# Side-chain swaps in a minibinder for a DUF488 protein

The starting design is a 71-residue minibinder whose two helices and long connecting loop rest against a DUF488 domain-containing protein from Cyanophyceae, at a site made mostly of loops. All structures and binding effects described here are computed, with none measured in a laboratory.

Starting binder: QLAALSSAGRRRLLRRYKREARELYEFAKKNGITDDISRPPDPDEDDDEVDDYYYYMQYIRLRIRRFLRRQ

Target: MQSQSVGKIVTFGYGNRKDYDSFLHYLQVFEVKSVVDVRLNPRAWSRKWYGDSIAKFCELHNIEYSSQLALGNTSGSKHWIPPEDQDVKNSLLNVAQMLKKGSVLLLCAEMDSERCHRTEVAEKLQGLTQAPIEHLK

The predicted pose of the binder on its target:
Amino acid sequence: MQSQSVGKIVTFGYGNRKDYDSFLHYLQVFEVKSVVDVRLNPRAWSRKWYGDSIAKFCELHNIEYSSQLALGNTSGSKHWIPPEDQDVKNSLLNVAQMLKKGSVLLLCAEMDSERCHRTEVAEKLQGLTQAPIEHLK
Amino acid sequence: QLAALSSAGRRRLLRRYKREARELYEFAKKNGITDDISRPPDPDEDDDEVDDYYYYMQYIRLRIRRFLRRQ
Repeated sequence: MQSQSVGKIVTFGYGNRKDYDSFLHYLQVFEVKSVVDVRLNPRAWSRKWYGDSIAKFCELHNIEYSSQLALGNTSGSKHWIPPEDQDVKNSLLNVAQMLKKGSVLLLCAEMDSERCHRTEVAEKLQGLTQAPIEHLK
Repeated sequence: QLAALSSAGRRRLLRRYKREARELYEFAKKNGITDDISRPPDPDEDDDEVDDYYYYMQYIRLRIRRFLRRQ
């Protein structure tokens, strides 16, 4: 009987971090293969945390970066209201395929996962994949 | 328009935007608008990206406005 495992779902908020040191540390420790940006707008106060900057950094480290706007949040609070309900399932299925290659990091701005919609995204993804979840600090 | 400012003018505008950004962030946090918003840099940090601050502030204002309409 052949068993197939999936990677871990890791969640991360960049908060007010001034550099990539913690981000890189977590990417290495959890052997992350894909970073999935779940921001509705992959912009920030600092250009360092713009989606294109993160993508270049990930590419340097042979990590895939994907911005999934469908997994963004329009509510403003931790309660997840996606921009287009009909697009969520397909986006989650794409991320599920990434999990077959290894661990996936869900990226958003807020440091505390309890105050961010990424927790709900992670739980939905877990329901589809049975992958374990770890919320990084 | 912003491109026409002197270096001193750009620094003054950036300091003003950083103060406004912090006020906007504190308002958002106070009202539970916590998702996908991070604390802005301190006003004394050197940063030459005035135009990016303006556009990101407008995005944050839009998120706050949308949240308040749903209340």

The binder's loop runs past target G76, H117 and G15, while side chains from the loop and both helices gather around target W45. Binder E45 and D52 form salt bridges with target K18 and R47, respectively. Each step makes two swaps in the template, meaning the best design so far.

## P40K and Y56M

True or false: would P40K with Y56M favor binding? False; predicted binding is far worse. Binder P40 rests against target W45, whereas K40 finds no lasting partner. M56 keeps the tyrosine's contacts with target R43, A44 and W45, but the binder shifts and its T34 loses backbone hydrogen bonding to target G76. Losing the rigid proline may unsettle the loop. The starting design remains the template.

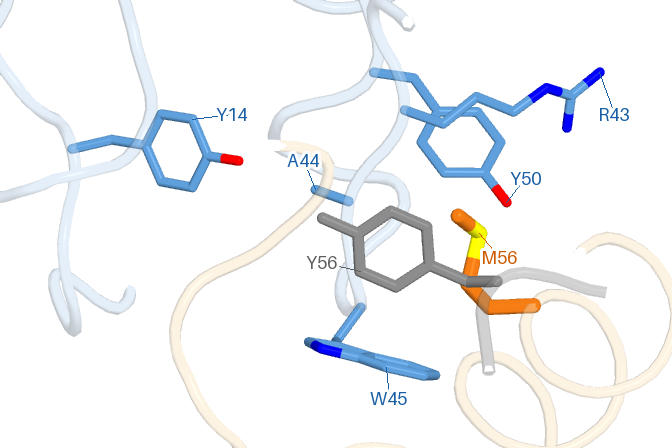
Y56M beside target R43, A44 and W45, with the old side chain gray, the new one orange and target residues blue. Here and below, any dashes link polar atoms that lie close in one sampled model; some don't hold up in repeat predictions, and the text doesn't count them.

## D36G and Y53V

Does predicted binding rise after D36G and Y53V? Yes, and both swaps enter the template. Binder D36 lies against target R39 and C108, while G36 only grazes target C108 and A109. V53 retains the tyrosine's contact with target W45. Glycine may ease the loop's turn or avoid burying a charge, though either swap could explain the gain.

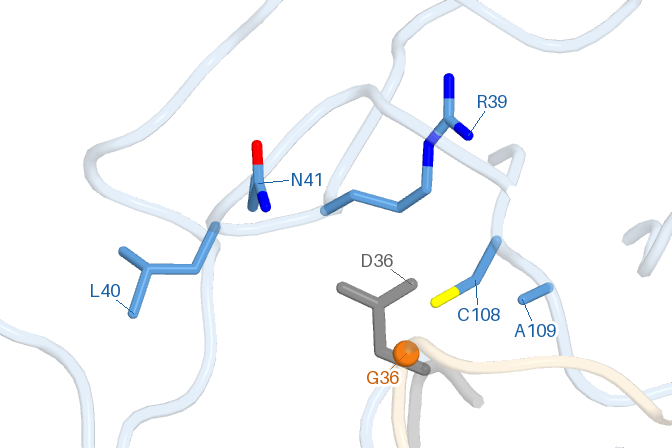
D36G near target R39, C108 and A109.

## Y56E and I60L

Do Y56E and I60L compromise recognition of the target? No, modelled recognition improves, and both are carried forward. E56 gives up the tyrosine's hydrogen bond to the target R43 backbone but still meets target A44 and W45. L60 contacts that tryptophan as isoleucine does, and binder I37 now joins it. A better fit around the ring is one possible reason.

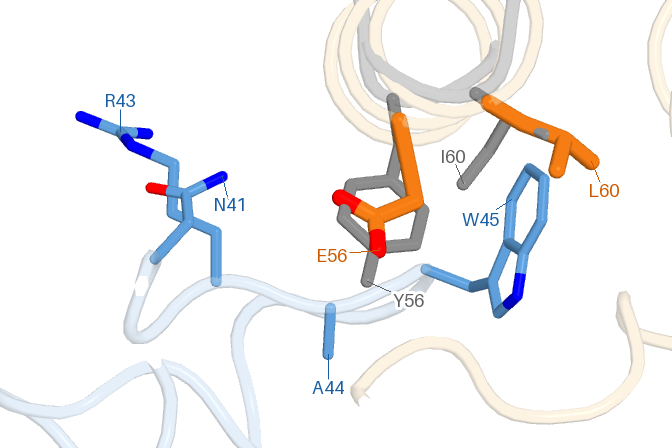
Y56E and I60L beside target R43, A44 and W45.

## E23R and D52P

With E23R and D52P, would you expect a stronger or weaker binder? Weaker, by prediction, so the template stands. Binder position 23 has no stable target contact before or after. P52 loses the aspartate's salt bridge to target R47, the binder moves, and its V53 leaves target W45. The cost may come from giving up a contact that proline, in this pose, does not replace.

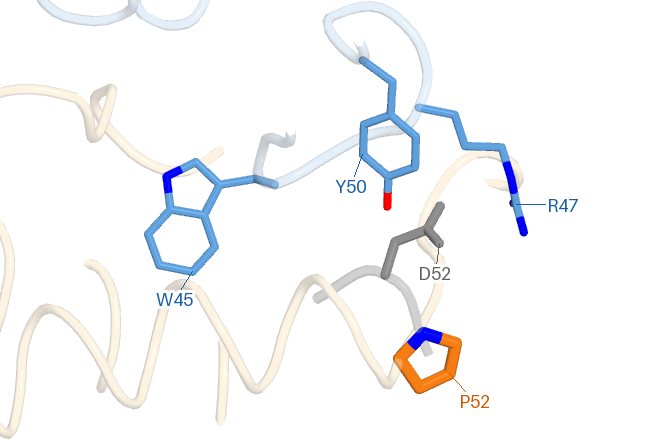
D52P near target W45, R47 and Y50.

## E45D and D47E

Is the binder improved by E45D and D47E? It appears not; computed binding is about the same, and neither is kept. The shorter D45 preserves the salt bridge to target K18, while E47 loses its own and only brushes that lysine. One acidic partner may be enough there.

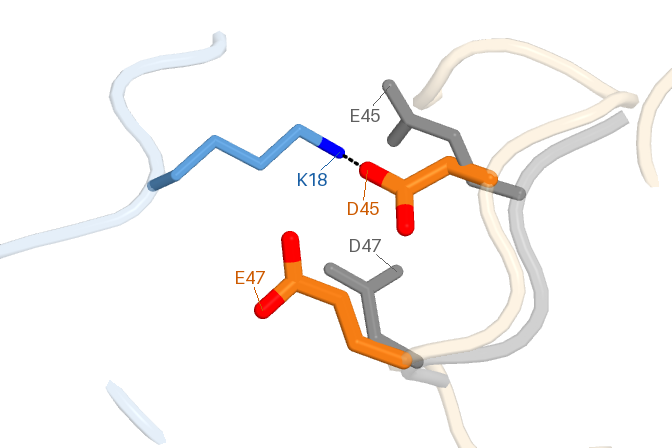
E45D and D47E around target K18.

## K29R and S38A

Which better describes the K29R and S38A variant, stronger or weaker than the template? Much weaker in the prediction, so it is dropped. Binder K29 leans on target R115, and R29 puts a like charge near it. A38 keeps a backbone hydrogen bond to target W45 but lacks the hydroxyl that bonds to the target G15 backbone. Repulsion and the missing bond could both contribute.

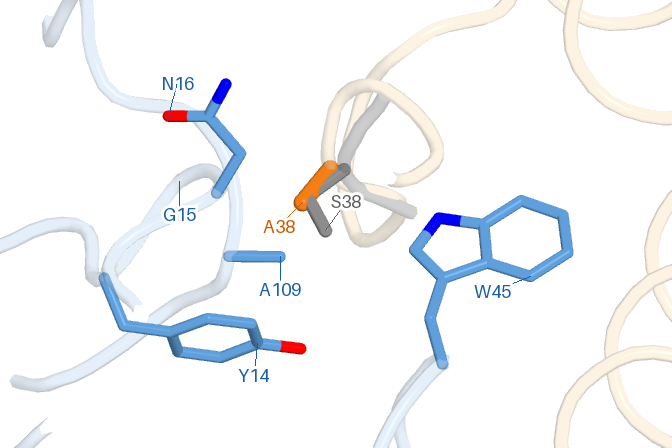
S38A among target Y14, G15, W45 and A109.

## P40W and Y59Q

Is it true that P40W with Y59Q would favor binding? No; predicted binding falls sharply, and the template is unchanged. Despite its size, W40 hardly reaches target W45, which proline sits against. Q59 loses the tyrosine's contact with target N41, and binder S38 loses its bond to target G15. Loop shape may matter more than bulk at position 40.

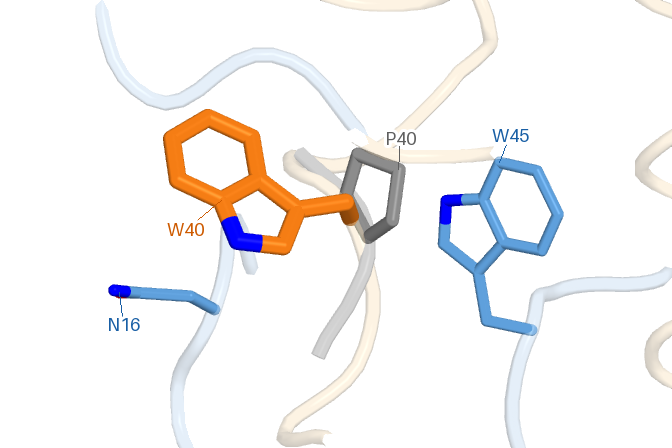
P40W near target N16 and W45.

## G32Q and E56M

Does binding rise after G32Q and E56M? No, it stays roughly flat in the model, and neither is adopted. Like glycine, Q32 only skims target G76 and S77. M56 adds target R43 to the glutamate's contacts, while binder M57 loses target W45. Methionine's acceptability here suggests that P40K is the damaging swap in the first step.

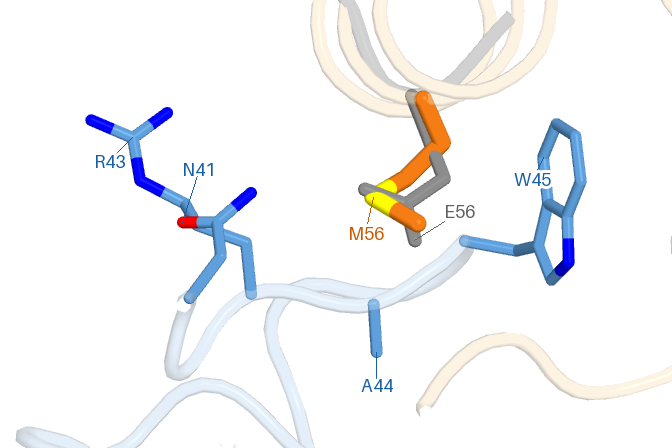
E56M beside target R43, A44 and W45.

## D48E and E56Y

Do D48E and E56Y compromise recognition? No, predicted recognition is essentially unaffected, and the template stays. Where D48 makes only glancing contact, E48 forms a salt bridge with target K18 and meets target S46. Y56 regains the hydrogen bond to the target R43 backbone. These added contacts bring no evident benefit.

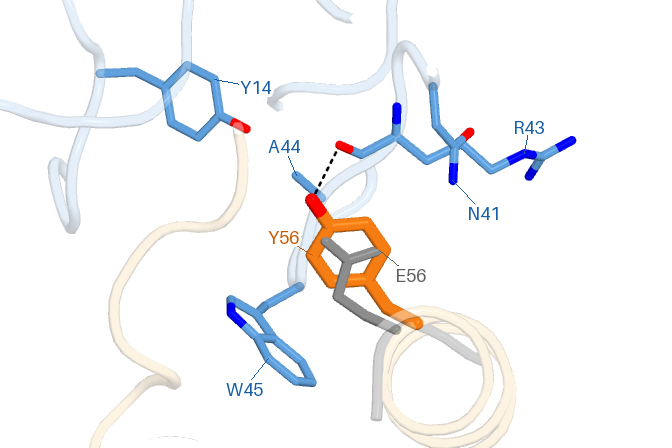
E56Y beside target R43, A44 and W45.

## R39L and P40N

Would R39L and P40N give a stronger or weaker binder? Far weaker, as computed, and both are discarded. In the template, the backbone of binder R39 hydrogen-bonds to target N16, and P40 lies against target W45. The variant cannot be placed reliably, so its contacts are unknown. The result again hints that the loop relies on proline.

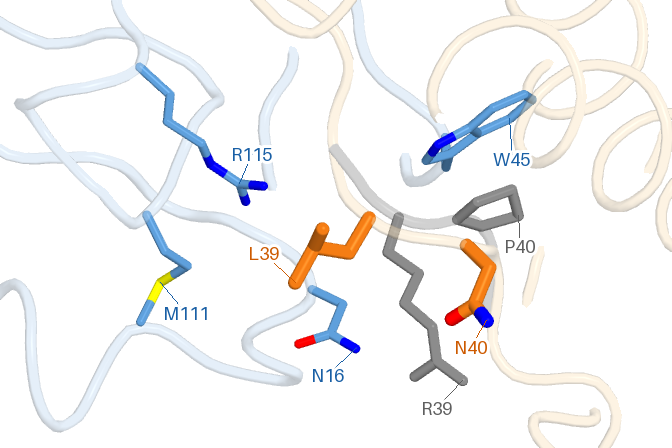
R39L and P40N with target N16 and W45.

## M57Y and L62R

Is the binder improved by M57Y and L62R? Apparently not; expected binding hardly changes, so the template holds. Y57 takes over the methionine's contact with target W45, and position 62 has no consistent target partner either way. Both positions seem to allow some variety.

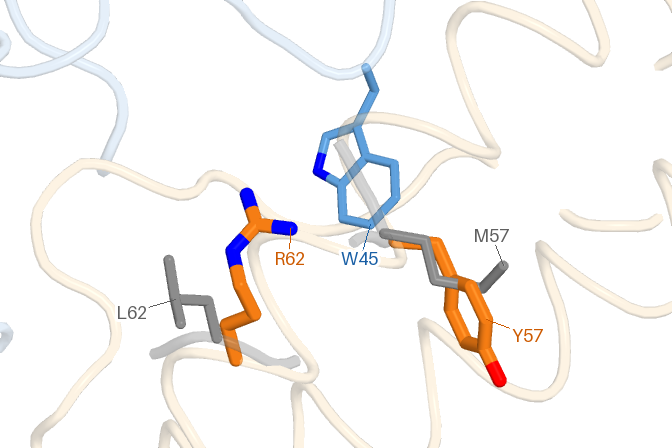
M57Y and L62R with target W45.

## I33V and Y59H

Is the I33V and Y59H variant stronger or weaker than the template? Neither; it is predicted to bind comparably and is set aside. V33 settles against target G76, which isoleucine only grazes here, while H59 loses the tyrosine's contact with target N41. These changes may be minor, or may offset each other.

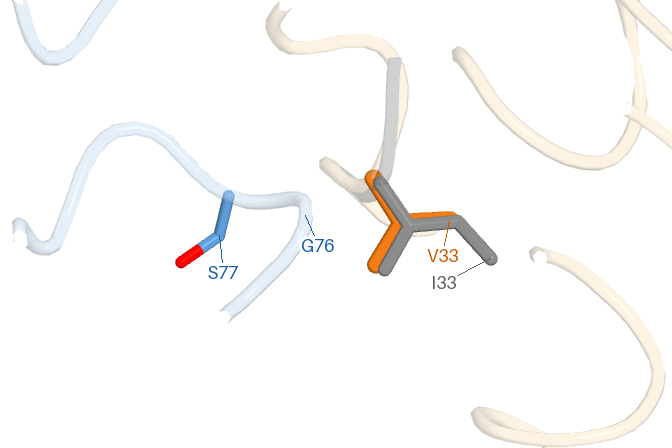
I33V near target G76 and S77.

## T34Y and E56L

True or false: would T34Y with E56L favor binding? False; modelled binding is much worse, and neither is retained. Y34 keeps the backbone hydrogen bond with target G76 and adds contact with target S77 and R115. L56 adds target R43. Elsewhere, binder R63 loses its bond to target G76, and binder D47 its salt bridge to target K18. Since position 56 accepts varied side chains, the bulky Y34 is the likelier cause.

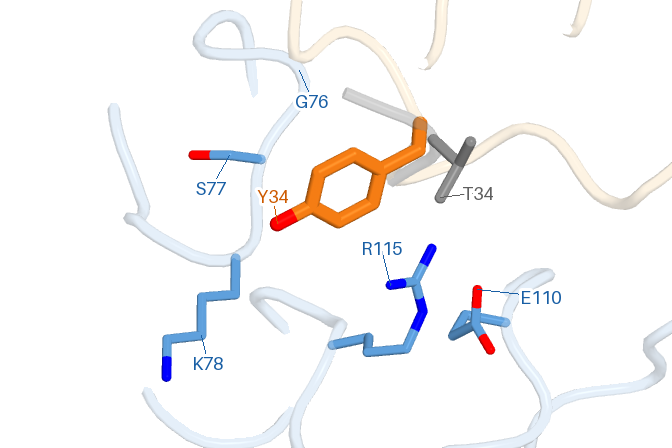
T34Y near target G76, S77 and R115.

## D48Y and D52P

Does binding rise after D48Y and D52P? Yes, it is predicted to rise, and this becomes the template. D48 scarcely meets the target, whereas Y48 lies against target W45 and S46. P52 gives up the salt bridge but rests on target R47 and Y50. D52P fares worse alongside E23R, so its partner swap matters; the new aromatic contact plausibly helps seat this stretch.

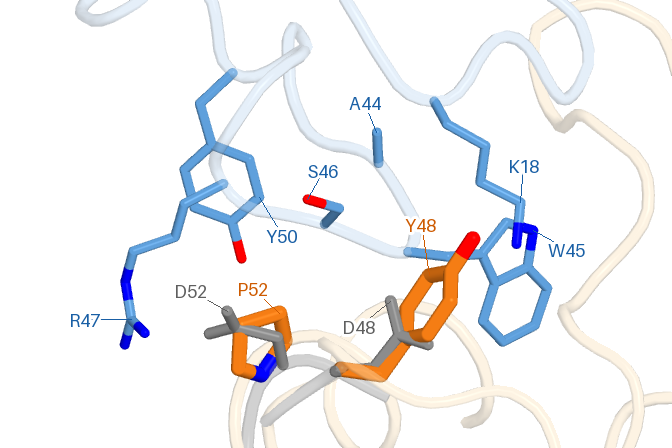
D48Y and D52P beside target W45, S46, R47 and Y50.

## I33L and R39K

Do I33L and R39K compromise recognition? Yes, severely in the prediction, so both are rejected. L33 loosens the isoleucine's contact with target G76. Binder R39 both touches target N16 and bonds to it through the backbone, while K39 merely brushes it. The binder shifts, and its P52 leaves target R47 and Y50. Preserving charge and hydrophobicity is apparently not enough.

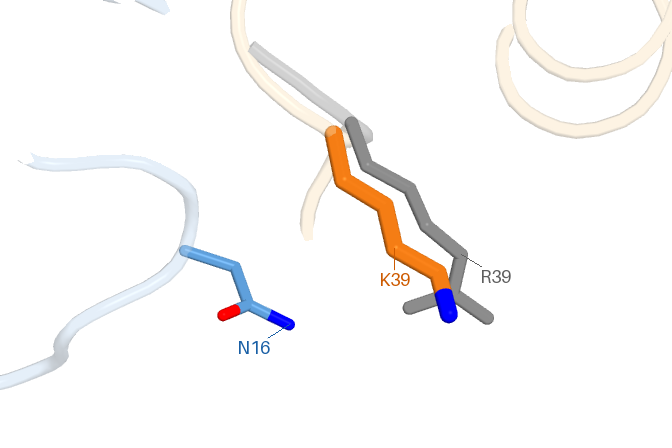
R39K beside target N16.

## S38A and R39K

With S38A and R39K, would you call the result stronger or weaker? Far weaker, by prediction, and the template stays. A38 gains contact with target Y14 and A109 but loses the hydrogen bond to target G15, and K39 loses the hold on target N16. The binder moves, taking its Y48 off target W45 and S46. Each swap also appears in another poor variant, which casts suspicion on both.

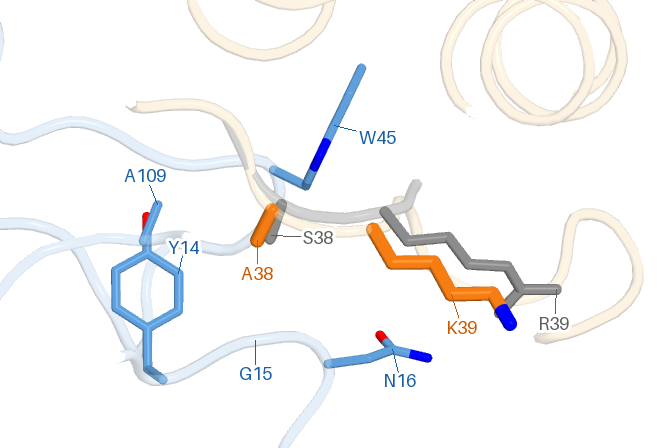
S38A and R39K near target G15, N16 and W45.

## What the target wants from a binder

The best design carries D36G, D48Y, D52P, Y53V, Y56E and I60L. It is predicted to bind far better than the start, with a confidently modelled interface.

Final binder: QLAALSSAGRRRLLRRYKREARELYEFAKKNGITDGISRPPDPDEDDYEVDPVYYEMQYLRLRIRRFLRRQ

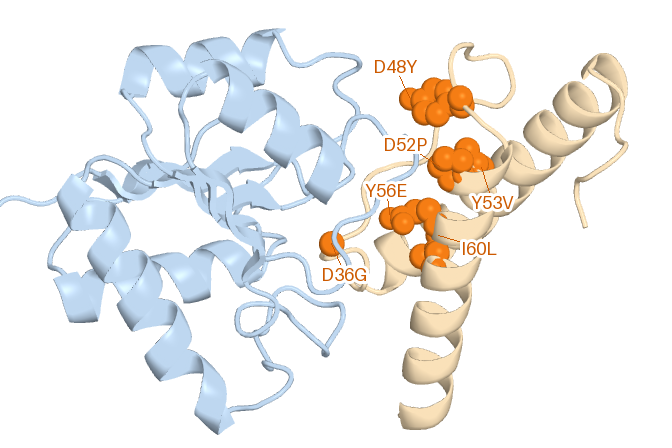
The final complex, with the target pale blue, the binder pale orange and side chains that differ from the start as orange spheres.

The predictions favor a largely nonpolar cradle for target W45, built from binder A21, I37, P40, P41, Y48, V53, M57 and L60, with P52 against target R47 and Y50. Binder position 56 accepts glutamate, methionine or tyrosine, and position 57 also accepts tyrosine.

They also favor a closely fitted binder loop: T34 and D35 bonding to the target G76 backbone, D35 also to target N73 and H117, glycine at 36, the S38 hydroxyl on target G15, and R39 against target N16. Either acidic residue at binder position 45 pairs with target K18.

Because every swap comes paired, individual effects remain inferences. Still, the predictions argue against replacing binder S38, R39 or P40, or putting a bulky ring at position 34, and they show no evident reward for extra salt bridges to target K18.